Interviewer: The target is a luciferase family protein from Nonomuraea: MAVPLSARGGGQTSYVERAKTEFGTWSVLAMTHAPDAVVFTVGDIEILRLIGRDTAHLHLTRPVLERLHEALAVSAHVHLATQEQDGWITLRLDTRADFDLLVALVSLAIKANTDPA

The starting binder is a nanobody, numbered sequentially along its chain: EVQLVESGGGLVQAGGSLRLSCAASGSIPSDYLMGWYRQAPGKQRVVVASILSGEFTFYSNSVKGRFTISRDNAKNTVYLQMNSLKPEDTAVYYCWLFDGGSSDYWGQGTQVTVSS

Where do they meet?

Designer: On a mostly helical surface. The binder's CDR2 lies against target A71, L72, D100, L101, A104 and L105, CDR1 meets target L68 and S107, and CDR3 reaches target V64, R67 and the C-terminal end. Structures and binding effects alike are computed, and none has been tested experimentally. Each candidate is an edited copy of the incumbent, the best design so far.

Interviewer: Take L52->D/D104->R. Binder L52 rests against target A104 and L105, and binder D104 forms a salt bridge with target R67. Would binding suffer?

Designer: Yes, predicted binding suffers badly, and no reliable pose emerges. The edits put a carboxylate beside a hydrophobic patch and an arginine opposite another arginine, so either could be responsible.

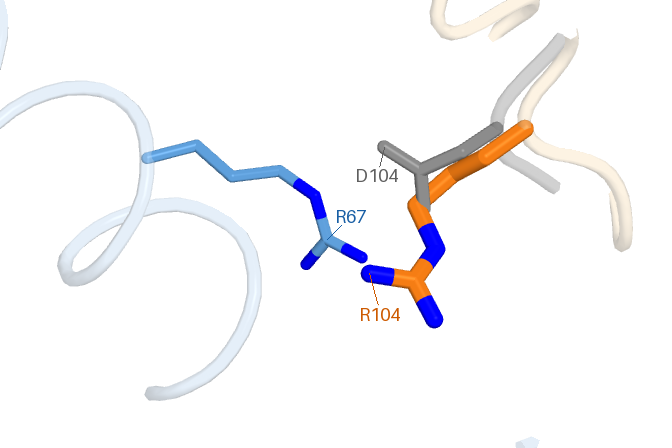
Binder D104->R near target R67, with the variant laid onto the earlier pose; close-ups show the old side chain gray, the new one orange and target residues blue. Each close-up shows one of several predicted models, with close polar atoms joined by dashes; the text follows the consensus of the predictions, so the two can differ.

Interviewer: Binder F58, in CDR2, touches target A71 and L72. Would F58->L be worth keeping?

Designer: Yes, predicted binding improves greatly, and this becomes the incumbent. Leucine keeps only target A71, but binder L33 gains target L108, and framework V47 gains target A71 and a backbone hydrogen bond to target E70. Binder F56, W96 and S102 lose some packing. The smaller side chain may let the nanobody settle more favorably.

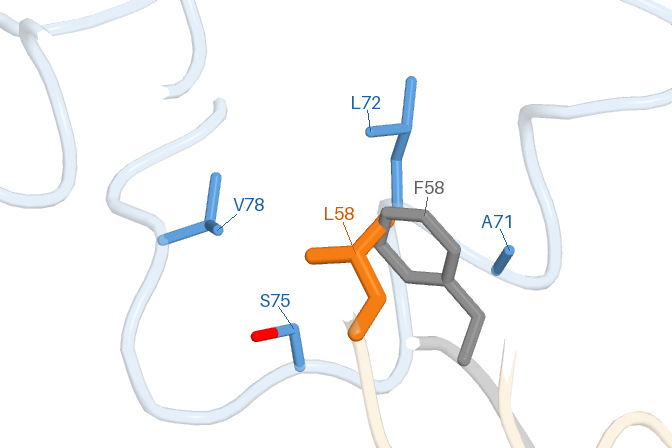
Binder F58->L beside target A71, L72, S75 and V78.

Interviewer: In CDR2, binder L52 now rests on target A104, and binder Y59 grazes target V74. Does L52->V/Y59->H hurt binding?

Designer: Yes, it is predicted to hurt. Both contacts persist, binder S53 gains packing and a hydrogen bond with target A104, and binder W96 regains target R67. The contacts don't explain the decline, and neither edit can be singled out.

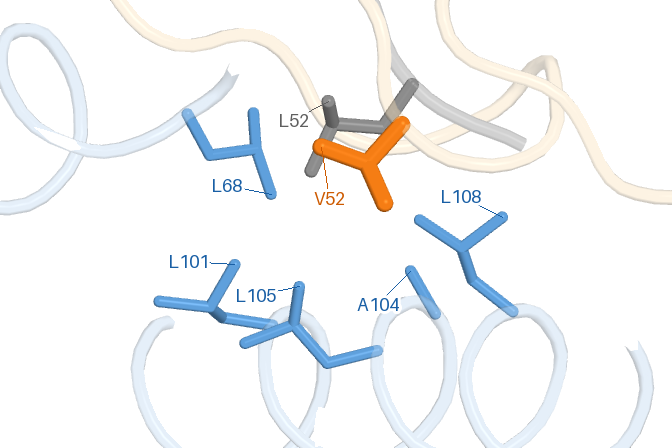
Binder L52->V among target L68, L101, A104, L105 and L108.

Interviewer: In CDR3, binder F98 lies against target V64 and R67, and binder D104 pairs with that arginine. With F98->W/D104->Q, would binding suffer?

Designer: Yes, severely in the prediction, with no convincing bound arrangement. Tryptophan may be too bulky, and glutamine gives up the charge needed for a salt bridge, but their effects can't be separated.

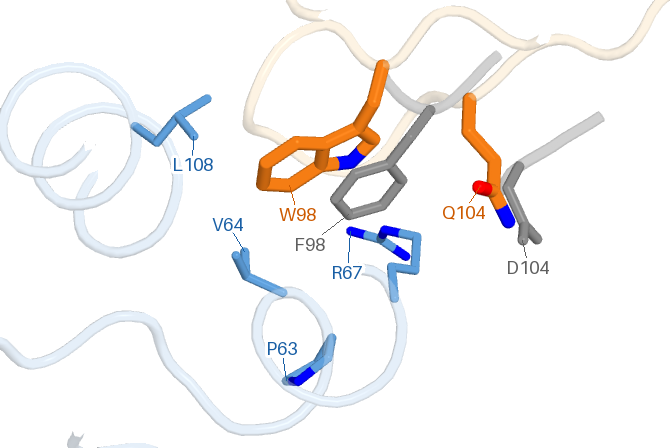
Binder F98->W/D104->Q with target P63, V64, R67 and L108.

Interviewer: Binder L33, in CDR1, spans target L68 and L108. Would L33->M be worth adopting?

Designer: No, modelled binding declines. Methionine holds target L68 but loses L108, while binder F56 picks up target A97. A flexible, unbranched chain may fit less snugly between those leucines.

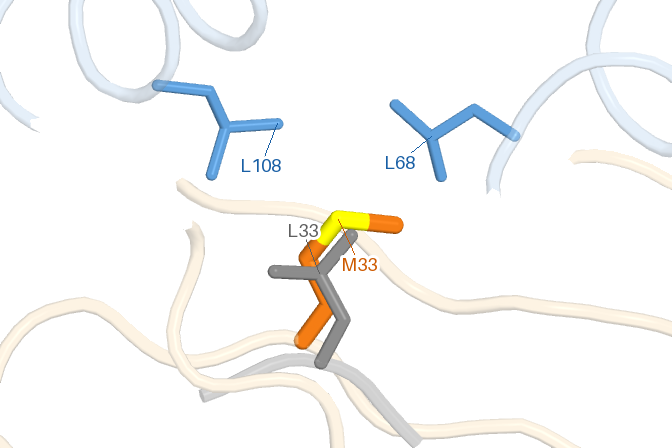
Binder L33->M with target L68 and L108.

Interviewer: Binder D104 both packs against target R67 and pairs with its charge. Does D104->E hurt?

Designer: Yes, it hurts predicted binding. Glutamate still touches the arginine, and binder F56 gains target A97, but the salt bridge is gone. The extra methylene probably misplaces the carboxylate, so negative charge alone seems insufficient.

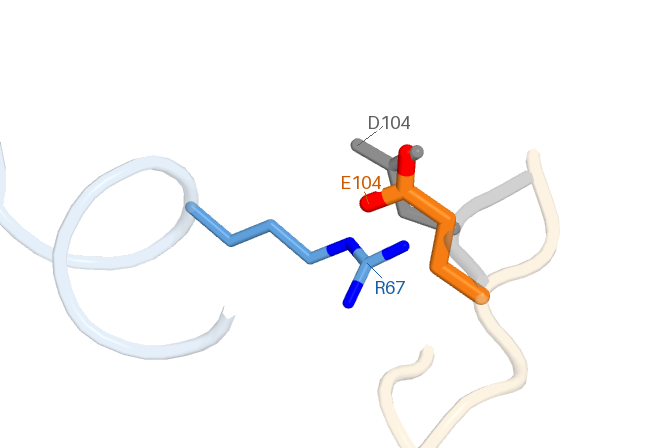
Binder D104->E beside target R67.

Interviewer: Binder S102, in CDR3, makes a backbone hydrogen bond to target R67. If S102->D were made, would binding suffer?

Designer: No, it is expected to hold steady, and the incumbent stays. Aspartate keeps the same bond and adds no salt bridge. A contact made through the backbone plausibly depends little on the side chain.

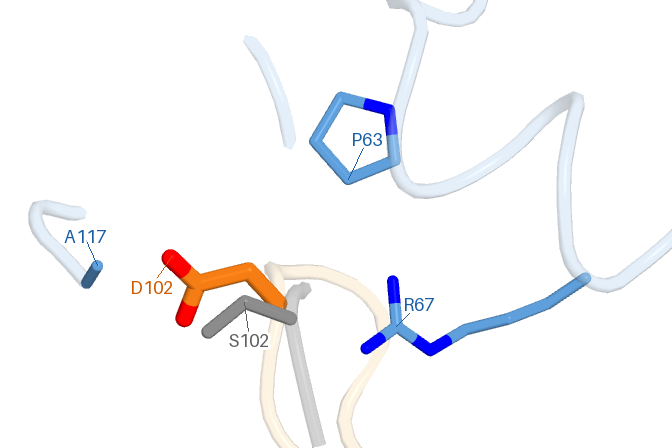
Binder S102->D with target P63, R67 and A117.

Interviewer: Binder F56, in CDR2, sits against target D100 and L101. Would F56->W be worth keeping?

Designer: No, computed binding falls sharply. The placement is too uncertain to read contacts from, but the larger indole ring may not fit where the phenyl ring lies.

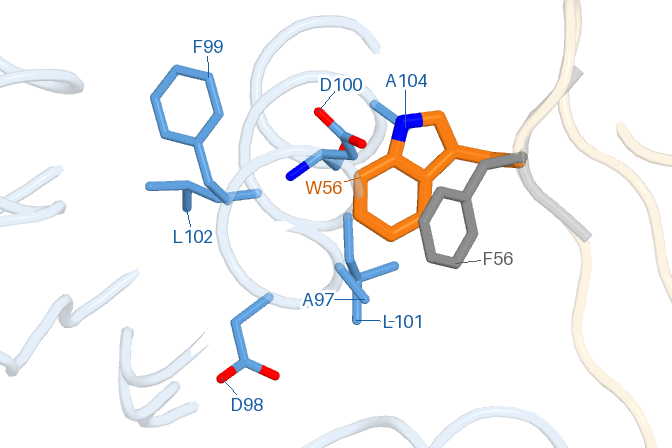
Binder F56->W laid onto the earlier pose, near target A97, D100, L101 and A104.

Interviewer: Binder W96, in CDR3, only brushes target R67 and L68. Does W96->E hurt?

Designer: Yes, the predicted loss is large. Glutamate does form a salt bridge with target R67, and binder L52 and L58 gain target L105 and L72, respectively. However, binder V47 loses its hold on target E70 and A71. The tryptophan's bulk may support the surrounding interface in a way that a new charge pair can't replace.

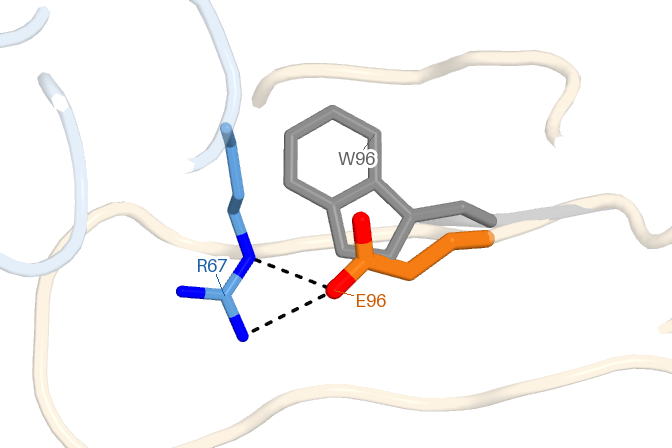
Binder W96->E near target R67, with the old binder laid onto the new pose.

Interviewer: F56->H/D104->W changes the binder's ring on target D100 and L101, along with its partner for target R67. Would binding suffer?

Designer: Yes, predicted binding is far worse, with no dependable pose. Histidine is more polar than phenylalanine, and tryptophan cannot make the salt bridge. Either or both could matter.

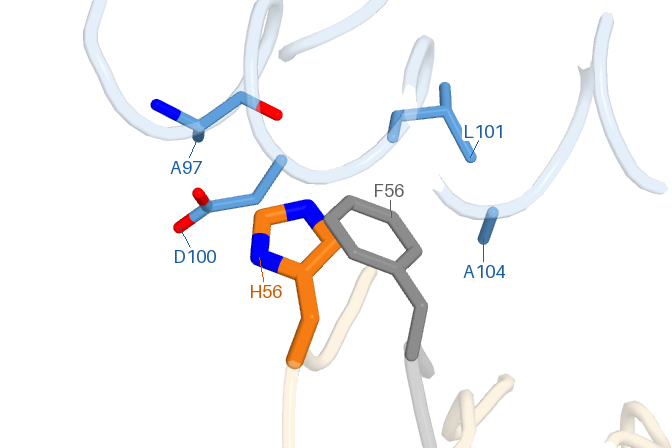
Binder F56->H with target A97, D100, L101 and A104.

Interviewer: W96->Y puts a different aromatic ring where the binder lightly touches target R67 and L68. Is it worth adopting?

Designer: No, modelled binding declines. Tyrosine hydrogen-bonds to target R67, but binder L33 loses target L108. As with glutamate, a new polar contact comes with lost packing elsewhere, which suggests that tryptophan's shape matters.

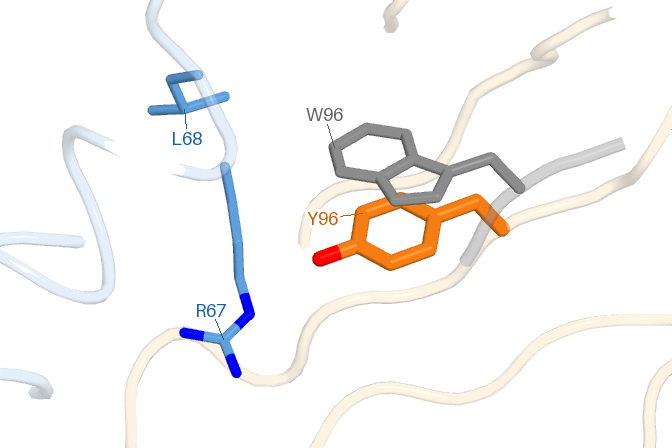
Binder W96->Y beside target R67 and L68.

Interviewer: Binder P29, in CDR1, just reaches target K111. Does P29->L hurt?

Designer: Yes, it is predicted to weaken binding. Leucine finds no lasting contact. Binder W96 and F98 gain target R67 and P63, respectively, but binder V47 loses its hydrogen bond to target E70. Proline may contribute indirectly by shaping the loop.

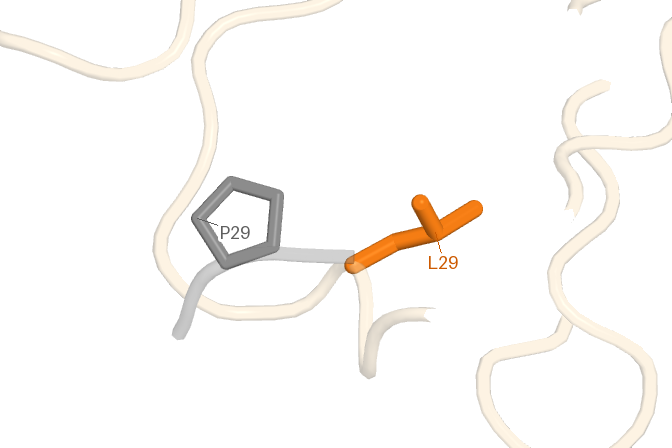
Binder P29->L, with the old binder laid onto the new pose and no target residue close enough to draw.

Interviewer: Binder L58 covers target A71, and binder D104 pairs with target R67. With L58->Q/D104->W, would binding suffer?

Designer: Yes, the computed drop is steep, and no credible complex forms. Making a hydrophobic contact polar and removing the salt bridge could both be costly, though their shares are unknown.

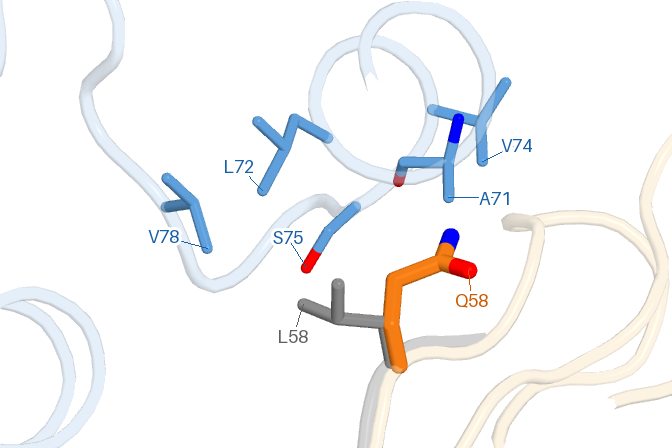
Binder L58->Q laid onto the earlier pose, near target A71, L72, V74, S75 and V78.

Interviewer: Binder G54, in CDR2, has no consistent contact, and binder G101, in CDR3, skims target P63, V64 and R67. Would G54->F/G101->V be worth keeping?

Designer: Yes, predicted binding improves greatly, and both join L58 in the incumbent. The phenylalanine lies against target W26, V103, A104 and S107, and the valine against target K111 and D115. Binder S53 also gains target A104, and binder L58 gains target V74. Both new side chains appear to cover surface that glycine leaves open, so the credit goes to the pair.

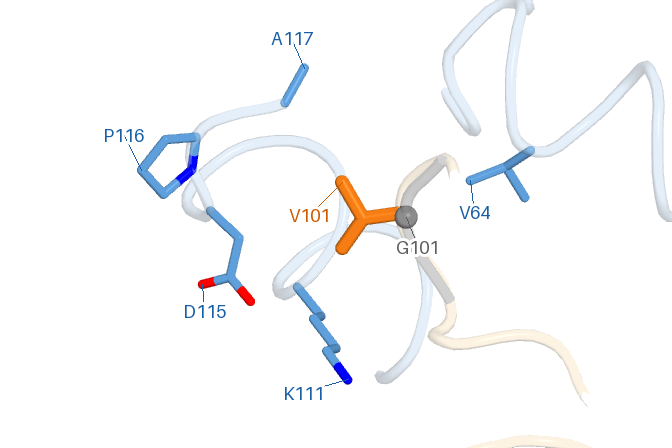
Binder G101->V with target V64, K111, D115, P116 and A117.

Interviewer: Binder I28, in CDR1, makes no regular contact, while binder S53, in CDR2, touches target A104. Does I28->V/S53->P hurt?

Designer: No, predicted binding is essentially unchanged, so the incumbent stays. Valine remains uninvolved. Proline spreads over target A104, S107 and L108, while binder F54 loses target S107, so gains and losses may cancel.

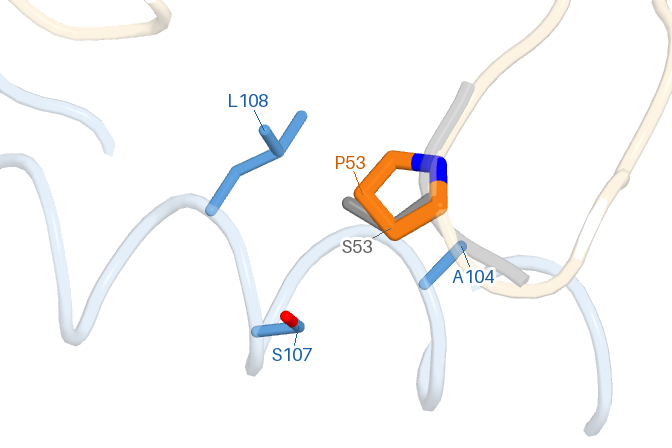
Binder S53->P beside target A104, S107 and L108.

Interviewer: Binder L33 meets target L68 and L108, and binder S53 still sits by target A104. If L33->P/S53->P were made, would binding suffer?

Designer: No, it is actually predicted to improve, and both prolines enter the incumbent. Binder P53 again covers target A104, S107 and L108, while binder P33 keeps only target L108. Binder F54 loses target S107, and binder S30 and D99 lose backbone hydrogen bonds to target K111. Contacts alone don't explain the gain; stiffer loops might. The previous candidate hints that P33 matters, but it never appears without P53.

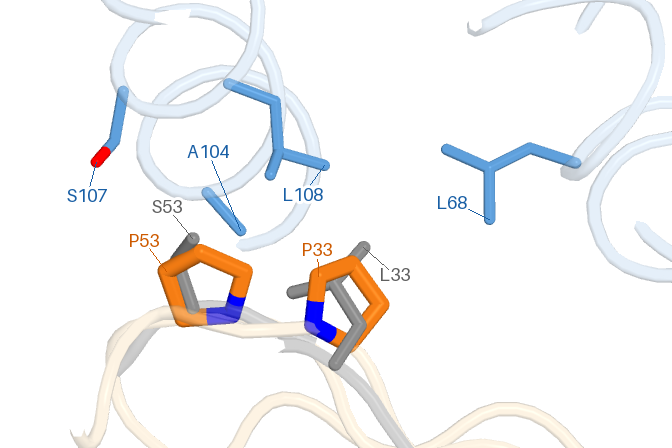
Binder L33->P/S53->P with target L68, A104, S107 and L108.

Interviewer: Binder F98 still presses against target V64 and R67. Would F98->H be worth keeping?

Designer: No, expected binding declines. Histidine keeps both neighbors, and binder S102 and W106 gain target P63 and R67, respectively, but S102 loses its backbone hydrogen bond to that arginine. A smaller, more polar ring probably suits the valine and the arginine's hydrocarbon stem less well.

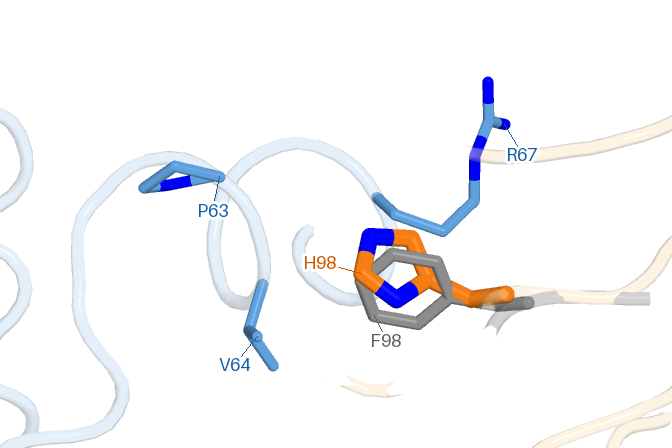
Binder F98->H beside target P63, V64 and R67.

Interviewer: Which design comes out best overall?

Designer: The one carrying L33->P/S53->P/G54->F/F58->L/G101->V, which is predicted to bind far better than the start, with a confidently modelled interface: EVQLVESGGGLVQAGGSLRLSCAASGSIPSDYPMGWYRQAPGKQRVVVASILPFEFTLYSNSVKGRFTISRDNAKNTVYLQMNSLKPEDTAVYYCWLFDGVSSDYWGQGTQVTVSS

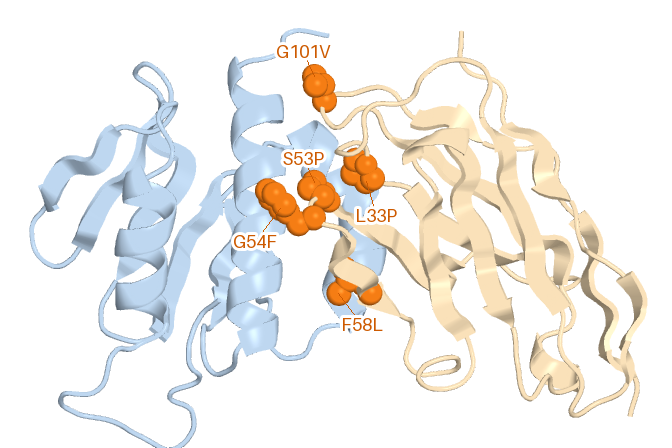
The whole final complex, with the target pale blue, the binder pale orange and side chains that differ from the start as orange spheres.

Interviewer: What does this target want from a binder?

Designer: The predictions favor closely fitted, mostly nonpolar coverage of its helices. Binder P33, P53, F54 and F56 cover the target face from A97 to L108, with F54 also reaching target W26. Binder Y32 and V101 meet target K111, and the valine extends to target D115 and A117. At target A71, leucine is favored over phenylalanine at binder position 58, alongside binder V47 and its backbone bond to target E70.

Around target R67, they favor tryptophan at binder position 96, phenylalanine at 98 and a short aspartate at 104 for the salt bridge. Binder position 102 bonds through its backbone and accepts serine or aspartate.

They disfavor enlarging binder F56 to tryptophan, lengthening D104, putting methionine at 33 or leucine at 29, and trading W96 or F98 for more polar side chains, even when that adds a hydrogen bond or salt bridge.